The starting design is an antibody Fv modeled against a YibL family ribosome-associated protein from Enterobacterales, where it straddles a short loop and the helices on either side. All structures here are computed, and every binding outcome is a prediction drawn from them, not a measurement.

Target sequence: MKEKAEIKRLSDKLDALRRKEAGLLLQEIDSVTTHALDENRAEQEKLSAEIERLRAVQASHFSTKAQQLLKMPFSREITKKEQADMGSLKKAVRGIEVVHPMTALGREMGLKVVTGYAKKEF

Starting design: VH: EVQLLESGGGLVQPGGSLRLSCAASGFTFSDIAMSWVRQAPGKGLEWVSSIVSGSDKTYYADSVKGRFTISRDNSKNTLYLQMNSLRAEDTAVYYCARLYPGINSDPSASAVWGQGTTVTVSS VL: QAVLTQPASLSASPGASASLTCTLRAGINVVFSPIYWYQQKPGSPPQYLLRYYTDSNKQQGSGVPSRFSGSKDASANAGILLISGLQSEDEADYYCMILDPRRAVFGGGTKLTVL

In silico complex, binder last:
């Protein structure tokens, strides 16, 4: 909860720096604007790193299984046909952990789509 | 009238060197960041290098860094590209360009491209 | 992963509109990126068309007809070049470009055919 408010605050600062960068890029590039761009990028990197750190702290409040599922590269919505026949879905995804919004893990993570739903190729 | 005229292209063997020149006229050359952009036959545009105004700061694409050197001589209104250790993949038309206008949108701030000079690197 | 992605080709009829997209890779937010557009006709150097940052901060190239305009689709992370009232002379290659922050990065280009 404290992490959410601080992430918002730092993200707003980062957006302001990105808008300032765009303004500098629209000017003629000389030694003054080059220095300003370098300082701006350094501050952006510092804020991005802190935001990333806070997001990791926020994610540490999830269970170990939920944290692993957040790293899966694929997600898609379950179709109406699949919802009506979850047995066929389980066969199609054999060997892959499937999480969707109605599971305990799905609710813990706030999922709106199936996460980790991809067919393994062996 | 704002003009950029490239020269110095030609046929060279791999490992060879060429120096490209770009004569600029019709604007205050010393105040303007300048760039080289190349285009291989049948391919798209690839930024090669830029040099900022009023500074010796230079920037290079990873594909040419360490082999190419951009420079300028403001007293001659001329931009240069020294190309060393040339490879077959450096074969392209090389354009001298002011890629984008400054914030004031007057004619001297307009983007402009030269006609290009052809570099062919072949055994 | 390419920094800027453009479709290789697009066709449209004379008088119609063409919408050319320039999609930025993840990690570069189009909202904060001024997008530059260039036209290149066969056998000629590229020519600057326009820059679009926001509706209140955009710039038309000298002599570029107002039927060329820029915009963005933030949900697709894309810059857009709209060409309305297509004419046969608009048949060309179109490139987008961004600065990051002092390296110029071009898209792969879109060949527009006017049938």
């Amino acid at each position: 909860m404290k992490e959410k408010a601080e992430i918002k605050r730092l993200s707003d600062k980062l957006d302001a720096l990105r808008r300032k960068e765009a303004g500098l890029l629209l000017q003629e590039i000389d030694s003054v604007t080059t220095h300003a761009l370098d300082e701006n990028r350094a501050e952006q990197e510092k804020l991005s790193a802190e935001i990333e750190r806070l997001r990791a702290v926020q994610a540490s409040h999830f269970s170990t299984k939920a944290q692993q599922l957040l790293k899966m590269p694929f997600s898609r919505e379950i179709t109406k046909k699949e919802q009506a026949d979850m047995g066929s879905l389980k066969k199609a995804v054999r060997g892959i952990e499937v999480v969707h919004p109605m599971t305990a893990l799905g609710r813990e993570m706030g999922l709106k789509v199936v996460t980790g739903y991809a067919k393994k190729e062996f | 009238e704002v003009q950029l005229l490239e020269s110095g292209g030609g046929l060279v063997q791999p490992g060879g060197s060429l120096r490209l020149s770009c004569a600029a006229s019709g604007f205050t050359f010393s105040d303007i960041a300048m760039s080289w952009v190349r285009q291989a036959p049948g391919k798209g545009l690839e930024w090669v290098s830029s040099i900022v105004s009023g500074s010796d700061k230079t920037y290079y694409a990873d594909s040419v860094k360490g082999r190419f050197t951009i420079s300028r001589d403001n007293s001659k209104n001329t931009l240069y590209l020294q190309m060393n250790s040339l490879r077959a993949e450096d074969t392209a038309v090389y354009y001298c360009a002011r890629l984008y206008p400054g914030i004031n949108s007057d004619p001297s701030a307009s983007a402009v491209w030269g006609q290009g000079t052809t570099v062919t690197v072949s055994s | 992963q390419a920094v800027l992605t453009q479709p290789a080709s697009l066709s449209a009829s004379p008088g119609a509109s063409a919408s050319l997209t320039c999609t930025l890779r993840a990690g570069i937010n189009v909202v904060f990126s001024p997008i530059y557009w260039y036209q290149q006709k066969p056998g000629s150097p590229p020519q600057y068309l326009l820059r679009y940052y926001t509706d209140s901060n955009k710039q038309q190239g000298s002599g570029v007809p107002s039927r060329f305009s820029g915009s963005k689709d933030a949900s697709a992370n894309a810059g857009i070049l709209l060409i309305s009232g297509l004419q046969s002379e608009d048949e060309a290659d179109y490139y987008c470009m961004i600065l990051d922050p002092r390296r110029a990065v071009f898209g792969g280009g879109t060949k527009l055919t006017v049938l």

Numbering is sequential along each chain, and binder residues are marked VH or VL. VL covers the first helix: VL F32 lies across target D15, R18 and R19, while VL P34, R51, Y53 and L99 gather around a hydrophobic patch of target A22, L25 and L26. VH I103 also meets L26. At the loop, VH R98 forms a salt bridge with target E28, VH V52 rests against target I29, and VH S53 hydrogen-bonds to the I29 backbone. On the second helix, VL D100 and P101 meet target R41, and VL R102 pairs with target D38. Each trial mutates the template, meaning the best design so far, and is compared with it.

Trial 1 makes VH I32Y, and the variant ranks worse. The isoleucine only grazes target E28, and the tyrosine variant cannot be placed reliably on the target. The larger ring may fit poorly in CDR-H1, but so faint a contact does not explain the result.

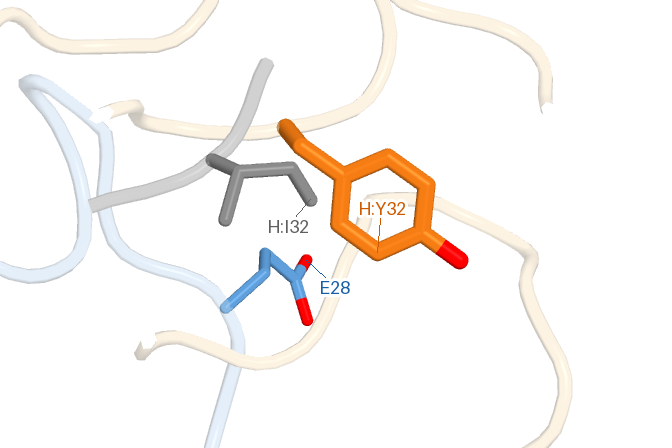
VH I32Y beside target E28, with the old side chain in gray, the new one in orange and the target in blue. The close-ups each come from a single predicted structure, whose polar contacts are dashed; only those that persist from model to model count as bonds in the text.

Trial 2 combines VH Y59F, VL L99T and VL D100K, and predicted binding is far weaker. In the template, VH Y59 just brushes target T34, VL L99 lies against L25, and VL D100 pairs with R41. The variant has no dependable pose. Lysine would face a like charge and threonine would offer less hydrophobic surface, though neither effect is isolated here.

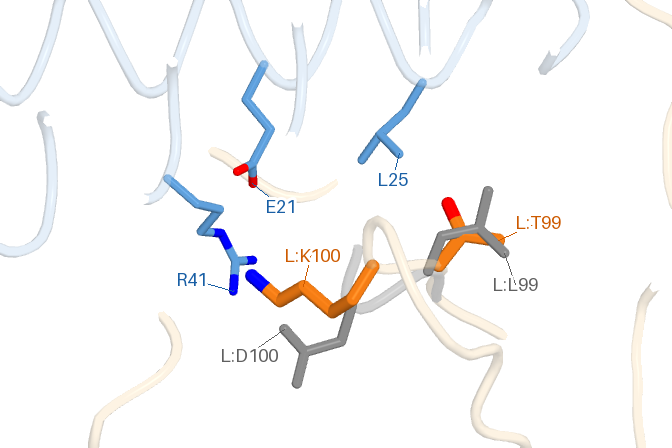
VL D100K and L99T laid onto the template's pose, with target E21, L25 and R41.

With VH D31K, VH A33K and VL F32A in trial 3, computed binding goes down sharply. Both original VH residues lightly touch target E28, and VH A33 also skims I29, whereas VL F32 covers D15, R18 and R19. The new contacts are uncertain. Losing the ring and crowding the loop with long lysines are both plausible causes.

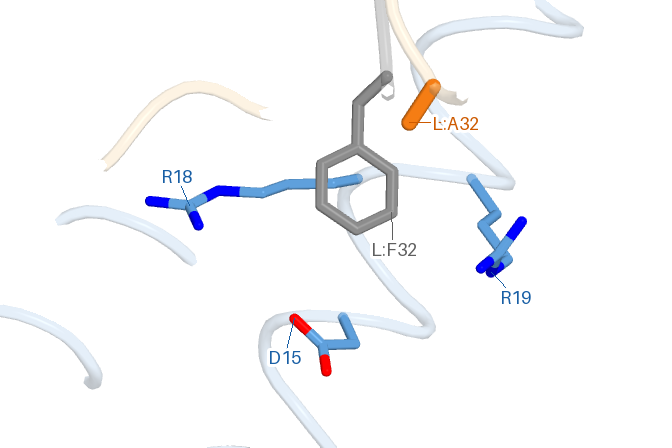
VL F32A with target D15, R18 and R19.

VL R102P, in trial 4, is disfavored by the calculation. The arginine runs along target I29, T34 and L37 and forms a salt bridge with D38. No trustworthy pose emerges for the variant, but proline has neither the reach nor the charge for that role, which probably accounts for the loss.

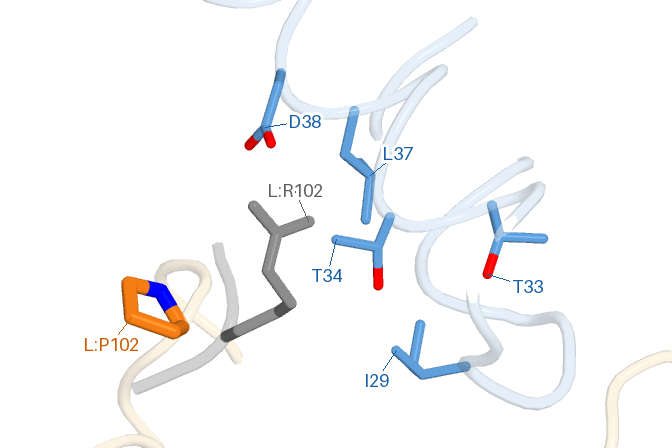
VL R102P laid onto the template's pose, with target I29, T33, T34, L37 and D38.

Trial 5 introduces VH V52K, Y59R and G102S, and ranks far worse. The valine sits against target I29, while the tyrosine only skims T34 and the glycine L26 and E28. The variant's placement is unresolved. A charged lysine beside hydrophobic I29 is a reasonable suspect, although either of the other mutations could contribute.

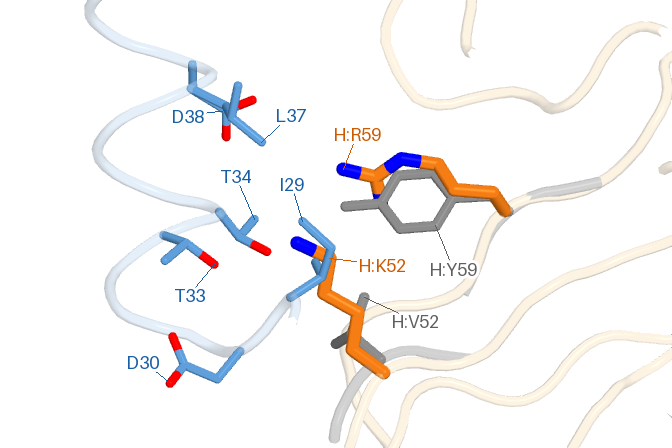
VH V52K and Y59R laid onto the template's pose, with target I29, D30, T33, T34, L37 and D38.

The trial 6 variant, VL P101R, is expected to be a much weaker binder. The proline nestles against target R41, and the model finds no convincing arrangement once it is replaced. Arginine would bring positive charge toward R41 and remove a backbone restraint from CDR-L3, either of which could unsettle the neighboring contacts.

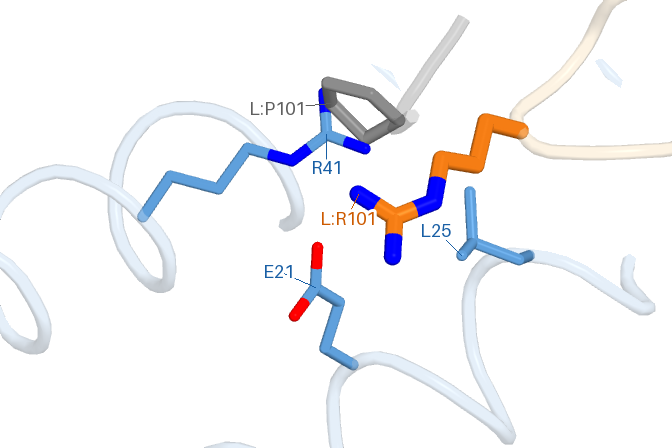
VL P101R with target E21, L25 and R41.

Trial 7 tests VL F32P, which is strongly disfavored. Phenylalanine lies over target D15, R18 and R19, a sensible match because arginine offers an aromatic ring both a hydrocarbon stem and a flat, charged head. Proline's contacts cannot be assigned, but it is probably too small to cover this surface and may also distort CDR-L1.

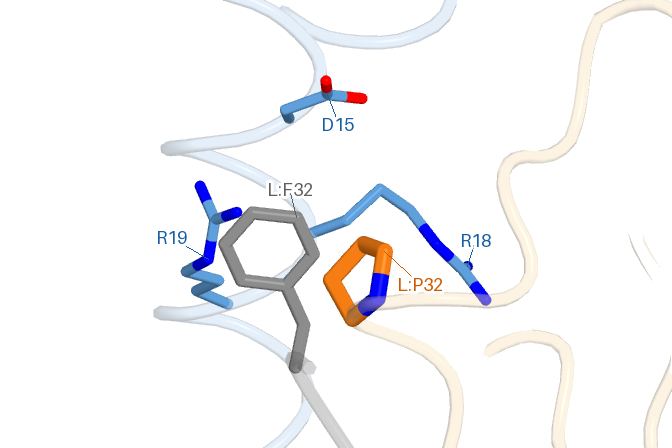
VL F32P with target D15, R18 and R19.

In trial 8, VL F32I, predicted binding is again far weaker. The ring's contacts with target D15, R18 and R19 give way to an uncertain pose. Since isoleucine is also hydrophobic, the position seems to need the breadth or aromatic character of phenylalanine, a reading that fits the proline and alanine variants too. The starting design is still the template.

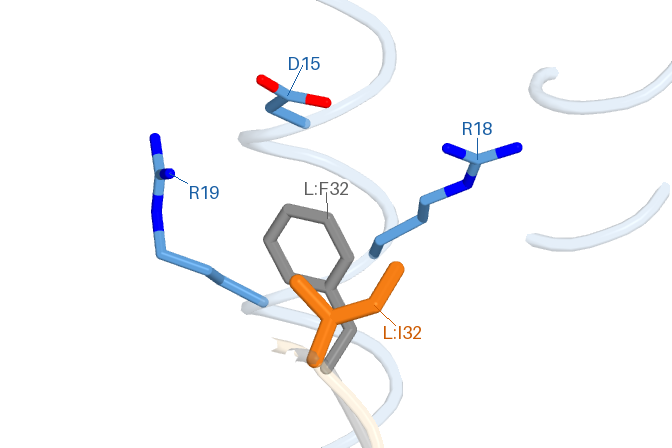
VL F32I laid onto the template's pose, with target D15, R18 and R19.

Trial 9 makes VH V52I, and computed binding goes up. Isoleucine keeps the valine's contact with target I29 and extends to D30, suggesting that the extra carbon fills spare room while keeping the site nonpolar. Elsewhere, VL R102 trades its packing against target T34 for hydrogen bonds to T33 and T34, and VH R98 loses its salt bridge with E28. Even a conservative mutation can thus rearrange other modeled contacts. This variant becomes the template.

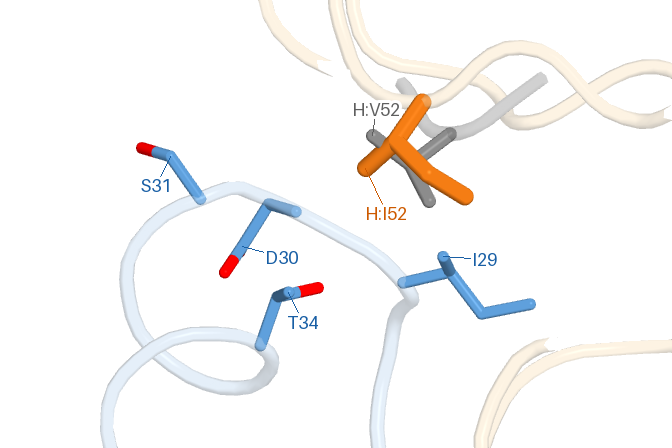
VH V52I with target I29, D30, S31 and T34.

VH G102D, in trial 10, ranks better. The glycine hardly reaches target E28, and the aspartate puts a negative charge close to that acidic side chain. Like charges ordinarily repel, so the contacts do not explain the gain. The mutation joins VH V52I in the template.

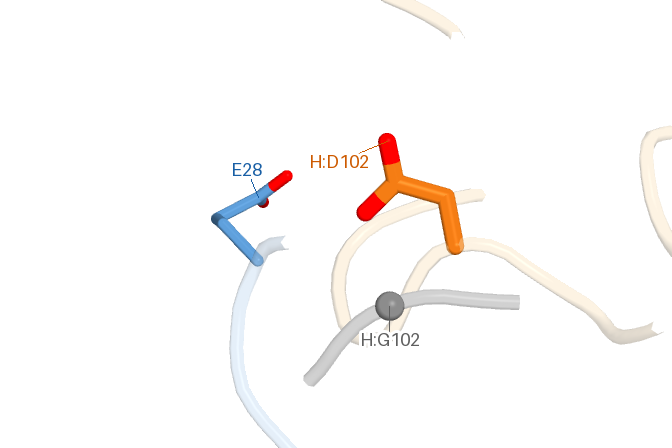
VH G102D with target E28.

Trial 11 tests VL N57M, and predicted binding is essentially unchanged. Asparagine makes only glancing contact with target L26, whereas methionine settles against it. A flexible nonpolar side chain suits a leucine neighbor, yet an added contact need not improve the ranking. The template keeps its asparagine.

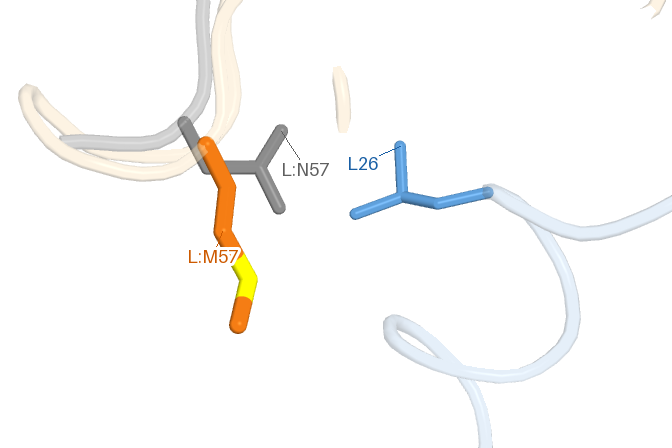
VL N57M with target L26.

Trial 12 brings together VH Y100R, VH I103V and VL L99I, and the variant ranks far worse. VH Y100 lies against target I29 in the template, while the arginine instead hydrogen-bonds to the backbone of L25 and Q27. VH I103, by now resting on target Q27 and E28, keeps only Q27 as valine. At VL 99, isoleucine scarcely reaches target L25, which leucine covers.

The pose also shifts: VH A33 and S53 lose their respective packing and hydrogen bond with target I29, and VL P34 parts from A22. The new hydrogen bonds apparently cannot make up for a looser fit, although no single mutation can be blamed.

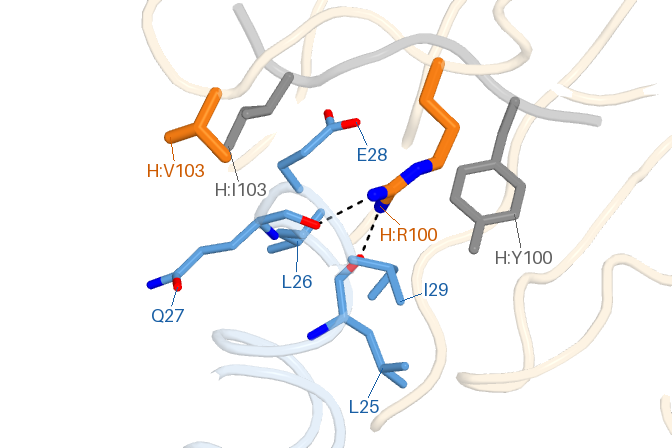
VH I103V and Y100R with target L25, L26, Q27, E28 and I29.

Trial 13 combines VH Y100T, VH D102G and VL N57M, and is favored by the calculation. Threonine retains only a light touch on target I29 where tyrosine sits against it. The restored glycine removes the negative charge near E28, and methionine again meets L26. Meanwhile, VH S53 gains backbone-to-backbone hydrogen bonds with target I29 and S31, and VH R98 recovers its salt bridge with E28.

A smaller residue at VH 100 may let the target loop settle against CDR-H2, but that mutation is never tested alone. Since the methionine is neutral by itself and the aspartate is favored in trial 10, the value of each may depend on its neighbors. All three changes pass into the template.

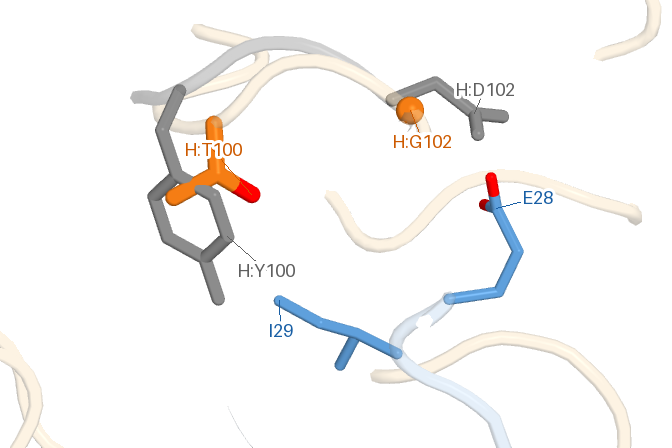
VH D102G and Y100T with target E28 and I29.

Trial 14 applies VL R102P to this template, and computed binding goes down steeply. Here the arginine lies against target I29 and hydrogen-bonds to T33 and T34, while proline makes no lasting contact. The losses extend to VH, where S53 gives up its hydrogen bonds to target I29 and I103 its backbone hydrogen bond to E28. Together with trial 4, this suggests that the arginine helps hold the target loop in place for both chains. The template stays as it is.

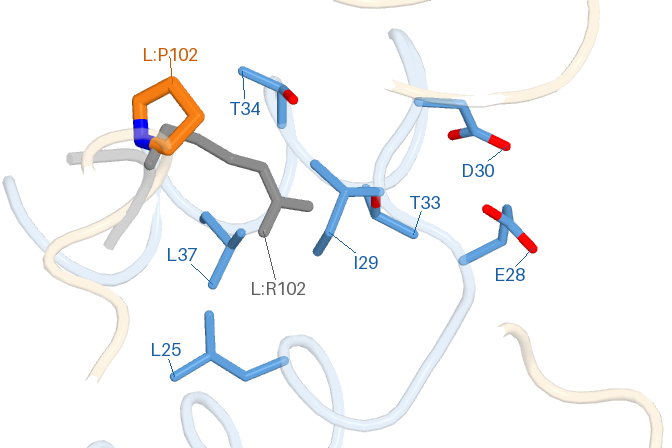
VL R102P with target L25, E28, I29, D30, T33, T34 and L37.

The best design overall is that of trial 13, which differs from the start by VH V52I, VH Y100T and VL N57M. It ranks far better than the starting design, and its interface is predicted with moderate confidence.

Final design: VH: EVQLLESGGGLVQPGGSLRLSCAASGFTFSDIAMSWVRQAPGKGLEWVSSIISGSDKTYYADSVKGRFTISRDNSKNTLYLQMNSLRAEDTAVYYCARLTPGINSDPSASAVWGQGTTVTVSS VL: QAVLTQPASLSASPGASASLTCTLRAGINVVFSPIYWYQQKPGSPPQYLLRYYTDSMKQQGSGVPSRFSGSKDASANAGILLISGLQSEDEADYYCMILDPRRAVFGGGTKLTVL

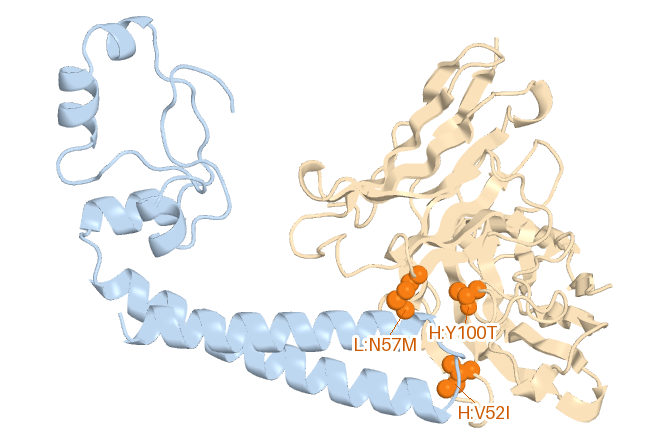
The whole final complex, with the target in pale blue, the binder in pale orange and the side chains that differ from the start as orange spheres.

The predictions favor a binder that encloses target I29 with nonpolar side chains and hydrogen-bonds to the nearby backbone. Isoleucine is preferred to valine at VH 52, accompanied by a small VH A33 and by VH S53 bonding to I29 and S31. Target E28 is met by a positive VH R98 and by VH I103, with threonine at VH 100 and glycine at VH 102 in the best combination.

On the first helix, the calculations favor aromatic VL F32 over target D15, R18 and R19. VL P34, R51, Y53 and L99 cover the patch of A22, L25 and L26, where methionine at VL 57 is tolerated but offers no clear gain alone. On the second helix, the best model has acidic VL D100 and compact VL P101 at target R41, long, hydrogen-bonding VL R102 at T33 and T34, and positive VH K57 at D38.

The clearest changes to avoid are replacing VL F32 with a smaller, nonaromatic residue, putting arginine at VL 101 and putting proline at VL 102. New positive charges at VH 33, 52 or 100, or at VL 100, also appear in strongly disfavored variants, though only alongside other mutations.